The target is a PEP-utilising enzyme C-terminal domain-containing protein from Streptomyces sp. ISL-100: MSLPFINDERELDQVFDALAVEHPDAWGVFVETPAAVDRLPQMLGRGISAVNVGTKDLVQFILAADRLNRDAAHFYDTQHASVLGALERVVRTGSAHGVRAKVFSLAQDLDCYRAVLPADTEYMICAHELTQCTDDSPPEEP

The starting design is a 67-residue minibinder: PPLSPRLLRILRRILRRLPGPENLVVIIRNAGDGDRIIVTITNYDDEDGNPIATLEINLDDDEVEPP

In silico complex, binder last:
């Protein structure tokens, strides 16, 4: 079970106390803010076993972008150098603690991320995104 | 090497045969012994559960247009 929008180890402790968690190694976090990128070592020190990068939200917080607001959507850039640097830092921090981070990726970003991030990075792609995007052939009807 | 066109063709074929693709995620990682990737299909709500499918794809294969 991975907790969304945890910024640091103090918030993680508060959630674990509220849920009476006895086995932190059954839990993970989504890294979705710059604070979570910075505090990830301390959160891993609590014994969690999974790190997932909520890339869409992380991009928005890094770049002060809002992909749903046309006045701020032009700042949204999933391949921006600061985004790539944050992704790499999360993956390397996870590896240093024996946890293989999973990076949520759009299909269109996969080649870019694979060229920059460590070779042991795992990528997560929502299945409906693959069936809706970049289809060069019409789907066959059953 | 780029993955998207070949990987998309393989994944679309598999995903069209599975019930409820809106609840599925695809996990992609490199295999540790060369130019292979491991692809896992699992439920979004149960990322730590049993995968629905696990595939090994060799990146050394040339792209081949189907007949």
């Amino acid at each position: 079970m991975s907790l969304p929008f945890i910024n640091d180890e103090r918030e993680l402790d508060q959630v674990f106390d509220a849920l009476a968690v006895e086995h932190p190694d059954a839990w993970g976090v989504f890294v979705e803010t710059p604070a979570a990128v910075d505090r990830l070592p301390q959160m891993l020190g609590r014994g969690i076993s999974a790190v997932n990068v909520g890339t869409k939200d992380l991009v928005q917080f890094i770049l002060a972008a809002d992909r749903l607001n046309r006045d701020a959507a032009h700042f949204y850039d999933t391949q921006h150098a600061s985004v790539l640097g944050a992704l790499e830092r999360v993956v390397r921090t996870g590896s240093a603690h024996g946890v293989r981070a999973k990076v949520f990726s759009l299909a269109q970003d996969l080649d870019c991320y694979r060229a920059v991030l460590p070779a042991d990075t795992e990528y997560m792609i929502c299945a409906h995104e693959l069936t809706q995007c970049t289809d060069d052939s019409p789907p066959e009807e059953p | 090497p780029p993955l998207s066109p070949r990987l998309l063709r393989i994944l679309r074929r598999i995903l069209r045969r599975l019930p409820g693709p809106e609840n599925l995620v695809v996990i992609i990682r490199n295999a540790g012994d060369g130019d292979r990737i491991i692809v896992t299909i699992t439920n979004y709500d149960d990322e730590d559960g049993n995968p629905i499918a696990t595939l090994e794809i060799n990146l050394d294969d040339d792209e081949v247009e189907p007949p």

The site centers on a target strand, E122 to C126, with helical stretches nearby at A107 to R114 and A127 to T131. The binder's first strand runs alongside it, with L24, V26 and I28 making backbone hydrogen bonds to target A127, I125 and Y123. The binder's first helix rests against the helical stretches.

All structures and binding effects here are computed and would need experiments to confirm them. Each variant is built on and compared with the template, the best design so far.

## Variant 1: L59H

Is L59H expected to increase the binder's affinity for the target?

Result: No, a decrease is expected. Binder L59, in a loop, only grazes target R114, and with histidine there the complex cannot be modelled reliably. So faint a contact does not explain the loss. The starting design remains the template.

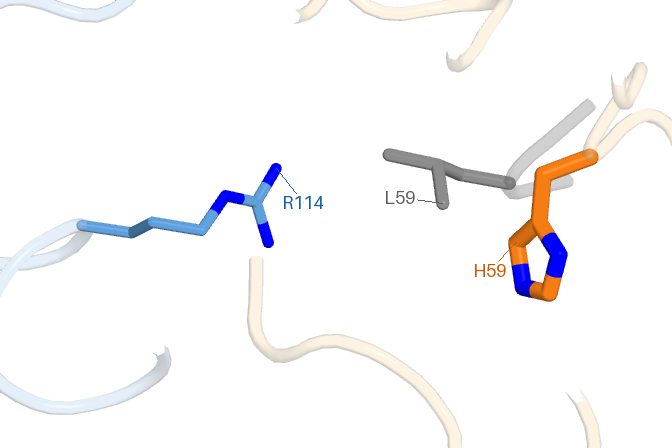
Binder L59H beside target R114, with the old side chain gray, the new one orange and target residues blue. The close-ups each come from a single predicted structure, whose polar contacts are dashed; the discussion ignores those that don't recur across predictions.

## Variant 2: V26F

Does V26F render the binder less effective at binding?

Result: No, it is predicted to be about equally effective. On the binder's first strand, phenylalanine keeps valine's backbone bond to target I125 and contact with L130, and also reaches A127. Elsewhere, gains such as binder L11 meeting target L130 may be offset by losses, including the salt bridge from binder R29 to target E122. The template keeps valine.

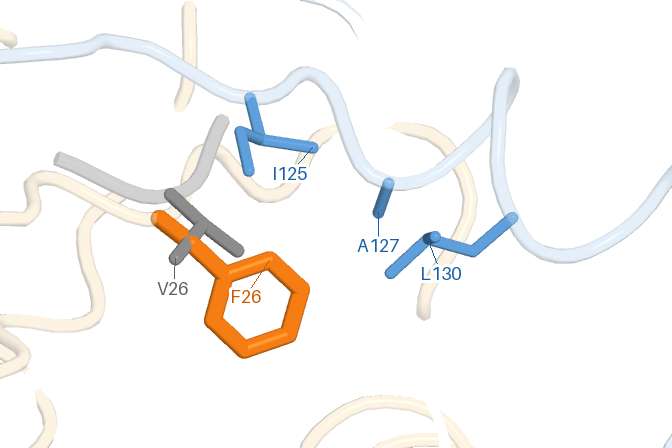
Binder V26F with target I125, A127 and L130.

## Variant 3: S4M, I28V and D61T

Are S4M, I28V and D61T together bad news for binding?

Result: No, good news: predicted binding rises. In the binder's helix, S4 has no lasting contact, whereas M4 nestles against target A107, L110 and L130 and makes a backbone hydrogen bond to D111. Binder position 28 keeps its backbone bond to target Y123, and loop position 61 stays unengaged. Methionine covering a nonpolar patch is a plausible cause, but no substitution is isolated. All three enter the template.

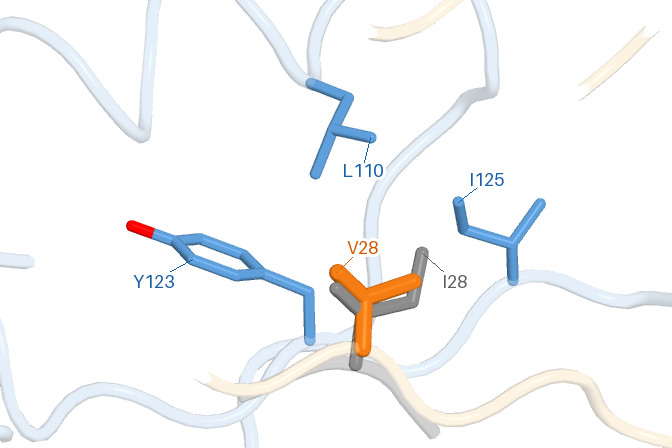
Binder I28V with target L110, Y123 and I125.

## Variant 4: L15Y

Does L15Y make the binder stickier to the target?

Result: No, it is predicted to be far less sticky. Binder L15, in the helix, lies against target A127, L130 and T131, while tyrosine touches only A127. Binder M4 and V26 lose contacts too, suggesting that the bulky, polar-tipped ring unsettles the surrounding nonpolar cluster. Leucine stays.

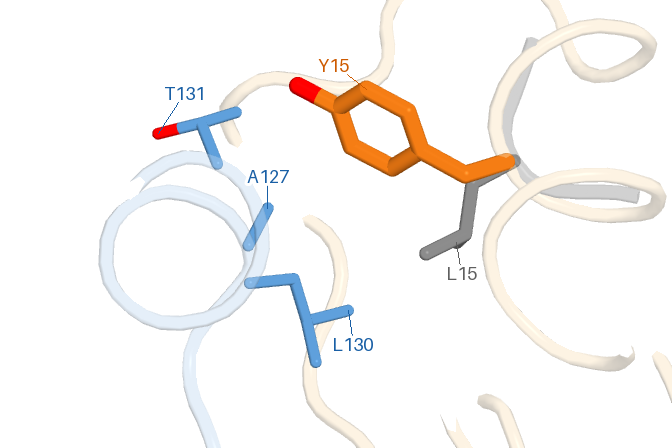
Binder L15Y with target A127, L130 and T131.

## Variant 5: V25I

Is V25I expected to raise affinity?

Result: No, little change is expected. Binder V25, on the first strand, rests on target M124. Isoleucine keeps that contact and extends to C126, with no evident benefit. The template is unchanged.

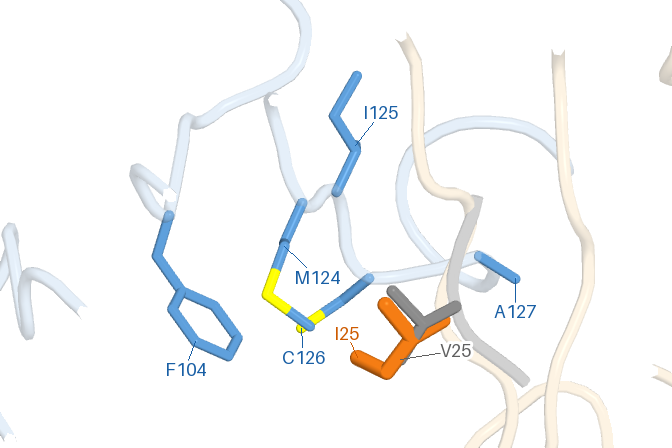
Binder V25I with target M124 and C126.

## Variant 6: V26Y

Does V26Y make the binder less effective?

Result: Yes, far less effective, by prediction. Tyrosine retains valine's contacts with target I125, A127 and L130, but binder L15 loses target L130 and T131, and binder M4 loses its bond to target D111. Since phenylalanine is tolerated on the earlier template, the hydroxyl may be the trouble in these nonpolar surroundings. Valine stays.

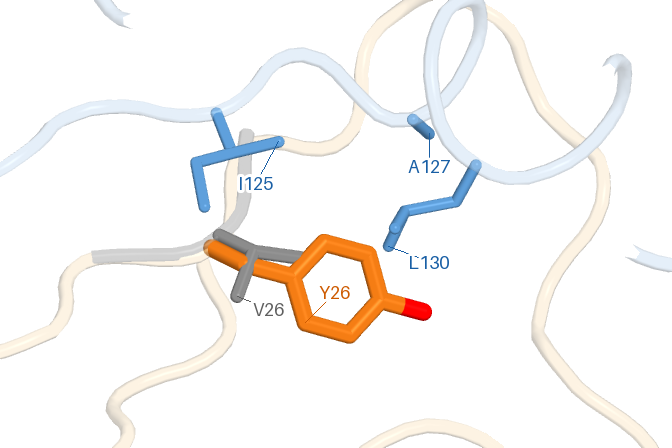
Binder V26Y with target I125, A127 and L130.

## Variant 7: M4F, I37A and Y44L

Do M4F, I37A and Y44L spell trouble for binding?

Result: Yes, predicted binding suffers. Binder F4 keeps target A107 and D111 but trades L110 and L130 for Q108 and P139. On the binder's second strand, A37 gives up a faint touch on target R114, and in a loop, L44 only brushes target F104, which tyrosine lies against. Any of these could contribute, and none is kept.

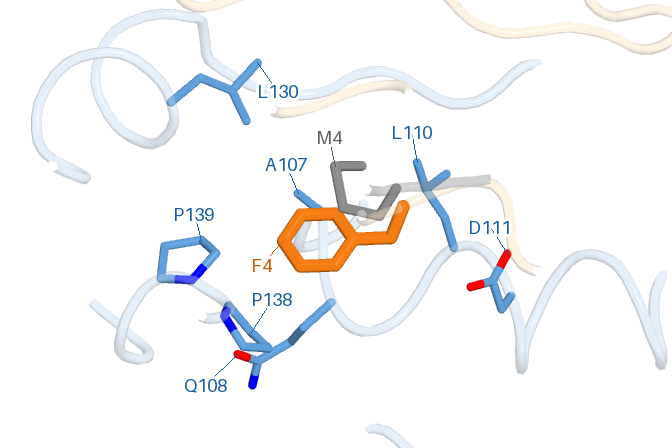
Binder M4F with target A107, Q108, L110, D111, L130 and P139.

## Variant 8: V25A

Is the binder stickier with V25A?

Result: No, it is modelled as about equally sticky. Alanine still touches target M124, and new contacts elsewhere, including a salt bridge from binder E47 to target K102, bring no net gain. Position 25 seems tolerant of size. The template is unchanged.

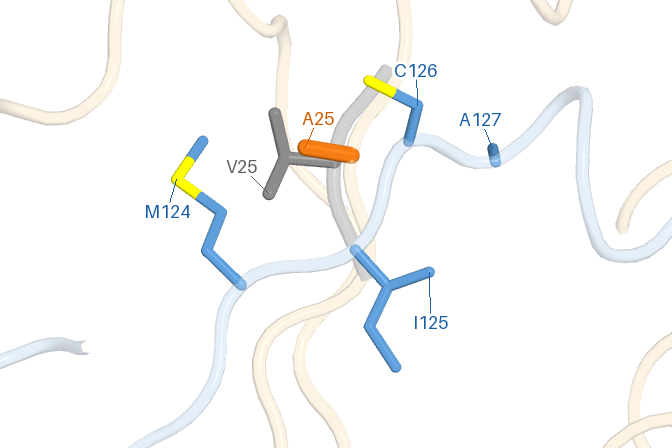
Binder V25A with target M124 and C126.

## Variant 9: L7V, R12Q and V25A

Should L7V, R12Q and V25A together increase affinity?

Result: No, a decrease is expected. In the binder's helix, V7 loses leucine's light touch on target L110, and Q12, like arginine here, only skims the target. Binder A25 still meets target M124, but binder M4 and L8 both lose target L130. V25A is neutral alone, which points toward the helix substitutions or the combination. None is kept.

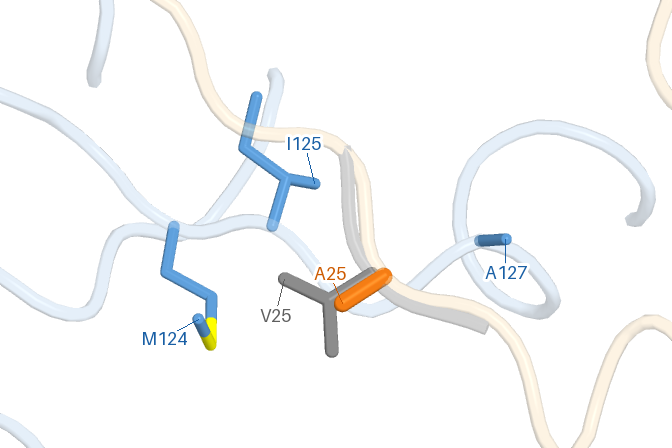
Binder V25A with target M124, I125 and A127.

## Variant 10: V25I, I37A and P66W

Do V25I, I37A and P66W leave the binder less effective?

Result: Yes, it is predicted to be less effective. Binder I25 again adds target C126, A37 no longer grazes target R114, and loop position 66 stays unengaged. Binder M4 loses target L110, and binder I27 loses target M124. I37A also appears in variant 7, but is never tested alone, so its role is uncertain. The template stands.

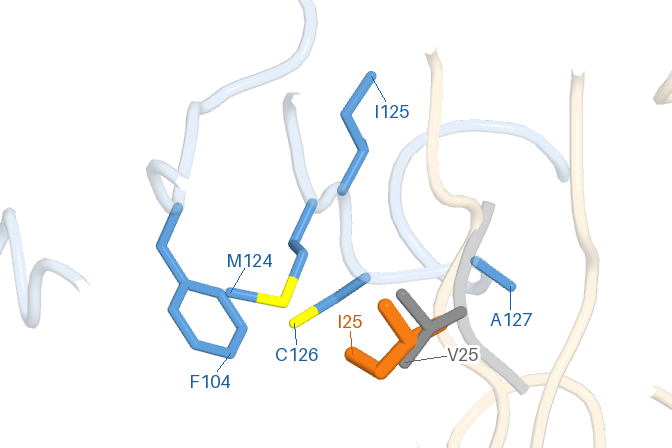
Binder V25I with target M124 and C126.

## Variant 11: R29N

Is R29N bad news for binding?

Result: Yes, predicted binding drops. Binder R29, on the first strand, lies against target E122 and near the like-charged R100. Asparagine removes that charge pairing and hydrogen-bonds to E122, which looks favorable locally. However, binder L3, M4 and V26 lose target L110, L130 and A127, respectively, and these nonpolar losses may matter more. Arginine stays.

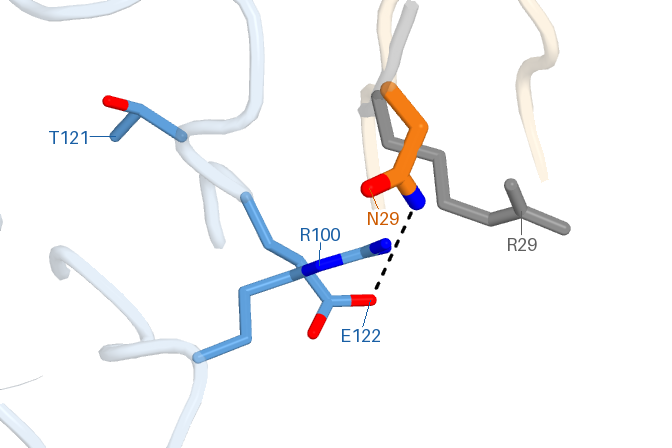
Binder R29N with target R100, T121 and E122.

## Variant 12: I27S

Does I27S make the binder stickier?

Result: Yes, it is predicted to be stickier. Binder I27, on the first strand, touches target M124. Serine keeps that contact and adds a hydrogen bond to target E122, although binder Y44 leaves target F104. A small hydroxyl group probably suits the neighboring carboxylate better than a hydrocarbon does. I27S joins the template.

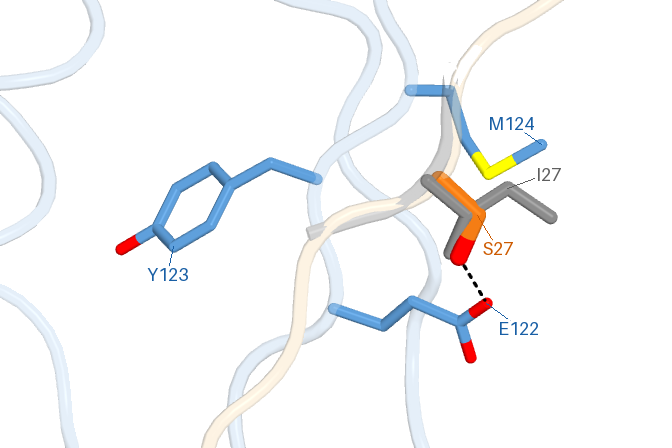
Binder I27S with target E122, Y123 and M124.

## Variant 13: R12Q

Is R12Q on its own expected to increase affinity?

Result: No, essentially no change is expected. In this template, binder R12 hydrogen-bonds to the backbone of target L130 and forms a salt bridge with D135, while glutamine makes no lasting contact. These bonds seem dispensable, perhaps because water competes for them. The template keeps arginine.

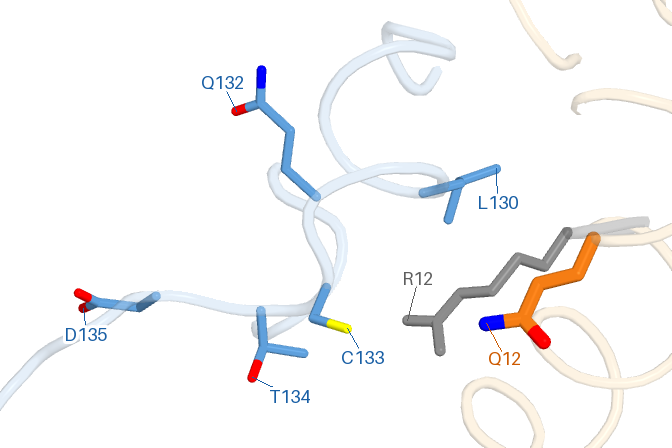
Binder R12Q with target L130, C133 and D135.

## Variant 14: V26A

Does V26A render the binder less effective?

Result: Yes, the prediction is for weaker binding. Alanine preserves the backbone bond to target I125 but loses valine's contacts with A127 and L130. Binder L3 and M4 also slip from target L110 and L130, respectively. Position 26 apparently needs nonpolar bulk as well as strand pairing. Valine stays.

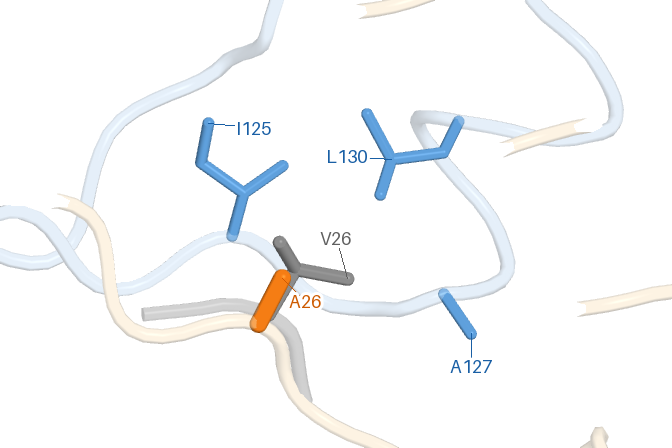
Binder V26A with target I125, A127 and L130.

## Variant 15: L3M

Does L3M spell trouble for binding?

Result: Yes, modelled binding suffers. Binder L3, near the start of the helix, sits against target L110 and R114 and makes a backbone bond to D111. Methionine merely brushes D111, and gains farther along the helix do not compensate. Leucine's branched shape may seat this end better, and it stays.

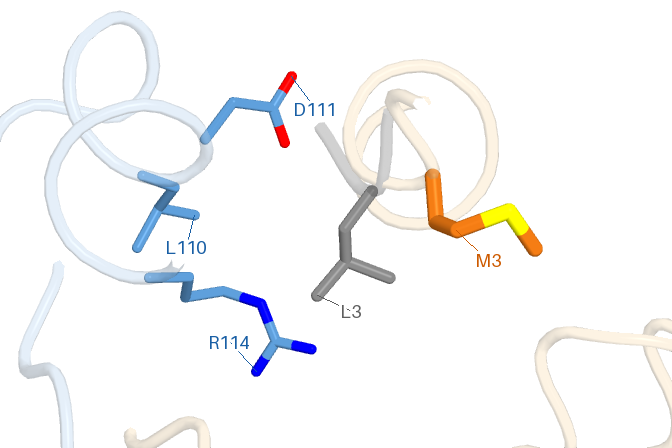
Binder L3M with target L110, D111 and R114.

## Variant 16: L15I

Does L15I make the binder stickier?

Result: No, it is predicted to be less sticky. Isoleucine touches target A127, L130 and T131 just as leucine does, but binder M4 loses target L110 and L130, and binder V26 loses target A127. In this template, the altered branching may shift the helix. Leucine stays.

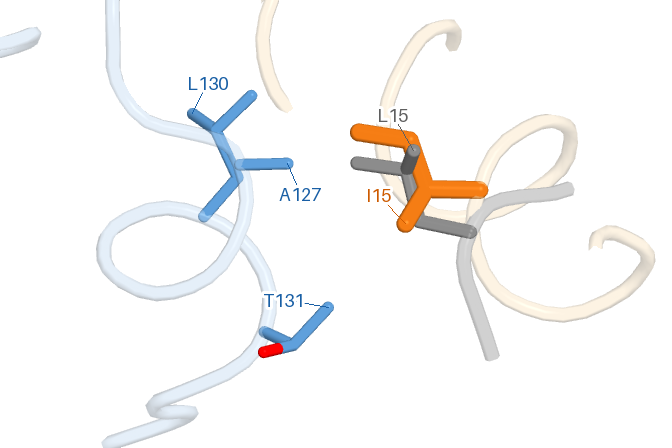
Binder L15I with target A127, L130 and T131.

## Variant 17: L8R

Is L8R expected to increase affinity?

Result: Yes, an increase is expected. Binder L8, in the helix, leans on target L130. Arginine retains that contact and adds a hydrogen bond to the backbone of target E129. Its long hydrocarbon stem can plausibly stand in for leucine while its tip reaches a polar partner. L8R joins the template.

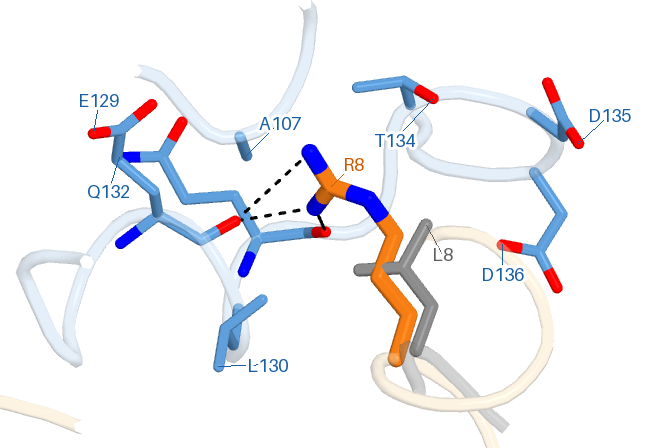
Binder L8R with target E129 and L130.

## Variant 18: L15I with R8

With R8 in place, does L15I make the binder less effective?

Result: No, it is predicted to be about equally effective. Isoleucine again matches leucine's contacts with target A127, L130 and T131, this time without the losses elsewhere. Binder R8 may steady the helix, so the cost of isoleucine appears to depend on context. The template keeps leucine.

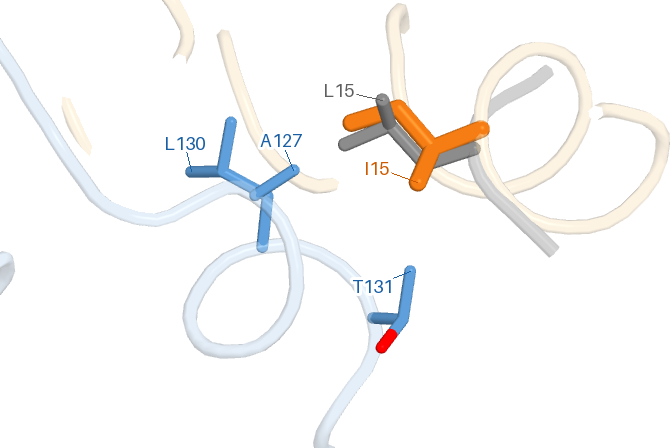
Binder L15I with target A127, L130 and T131.

## Variant 19: R13D

Is R13D bad news for binding?

Result: No, the predicted news is neutral. Neither arginine nor aspartate at this position in the binder's helix holds a contact with the target, which probably explains why reversing the charge matters so little. The template is unchanged.

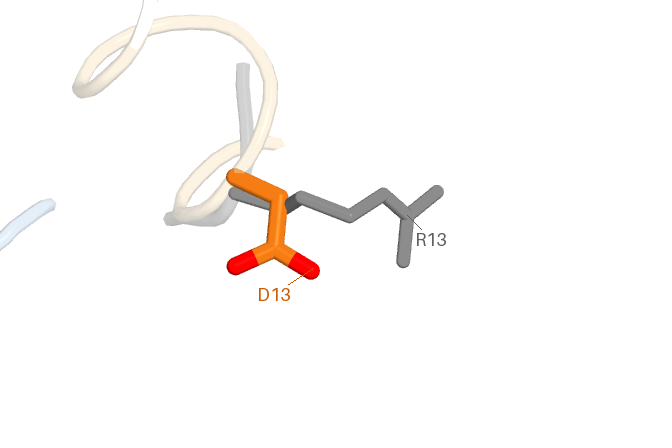
Binder R13D, with no target residue close enough to draw.

## The final design

The best design is variant 17, carrying S4M, L8R, I27S, I28V and D61T: PPLMPRLRRILRRILRRLPGPENLVVSVRNAGDGDRIIVTITNYDDEDGNPIATLEINLDTDEVEPP

Its interface is modelled with confidence, and it is predicted to bind far better than the starting design.

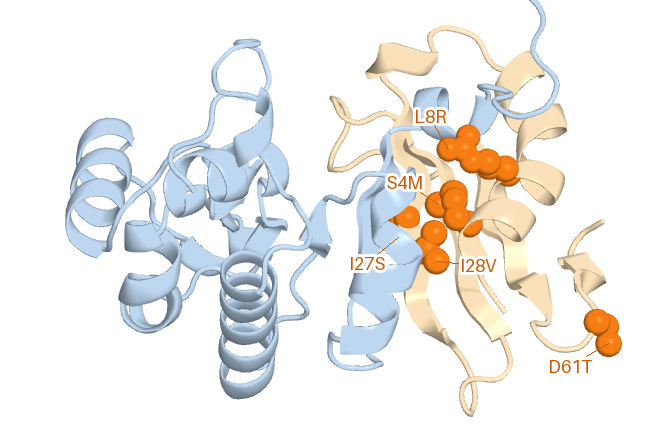
The final complex, with the target pale blue, the binder pale orange and side chains that differ from the start as orange spheres.

## What this target wants

The predictions favor a binder strand whose positions 24, 26 and 28 bond through the backbone to target A127, I125 and Y123, together with nonpolar cover for target L110, A127 and L130. That cover comes from leucine at binder positions 3 and 15, valine at 26 and methionine at 4, though methionine's benefit is never isolated. Weaker predicted binding often accompanies a loosening of this cluster, even when the substitution lies elsewhere.

Around it, the predictions favor polar groups that add a bond while preserving nonpolar contact: serine at binder position 27 for target E122, and arginine at 8 for the backbone of target E129. Binder N30, never varied, bonds to target R114 and A119. Binder positions 12, 13 and 25 tolerate the single substitutions tried.

The predictions argue most strongly against tyrosine at binder position 15 or 26, and also against V26A, L3M, R29N and L59H. Phenylalanine at 26 offers no predicted advantage, and isoleucine at 15 is neutral at best.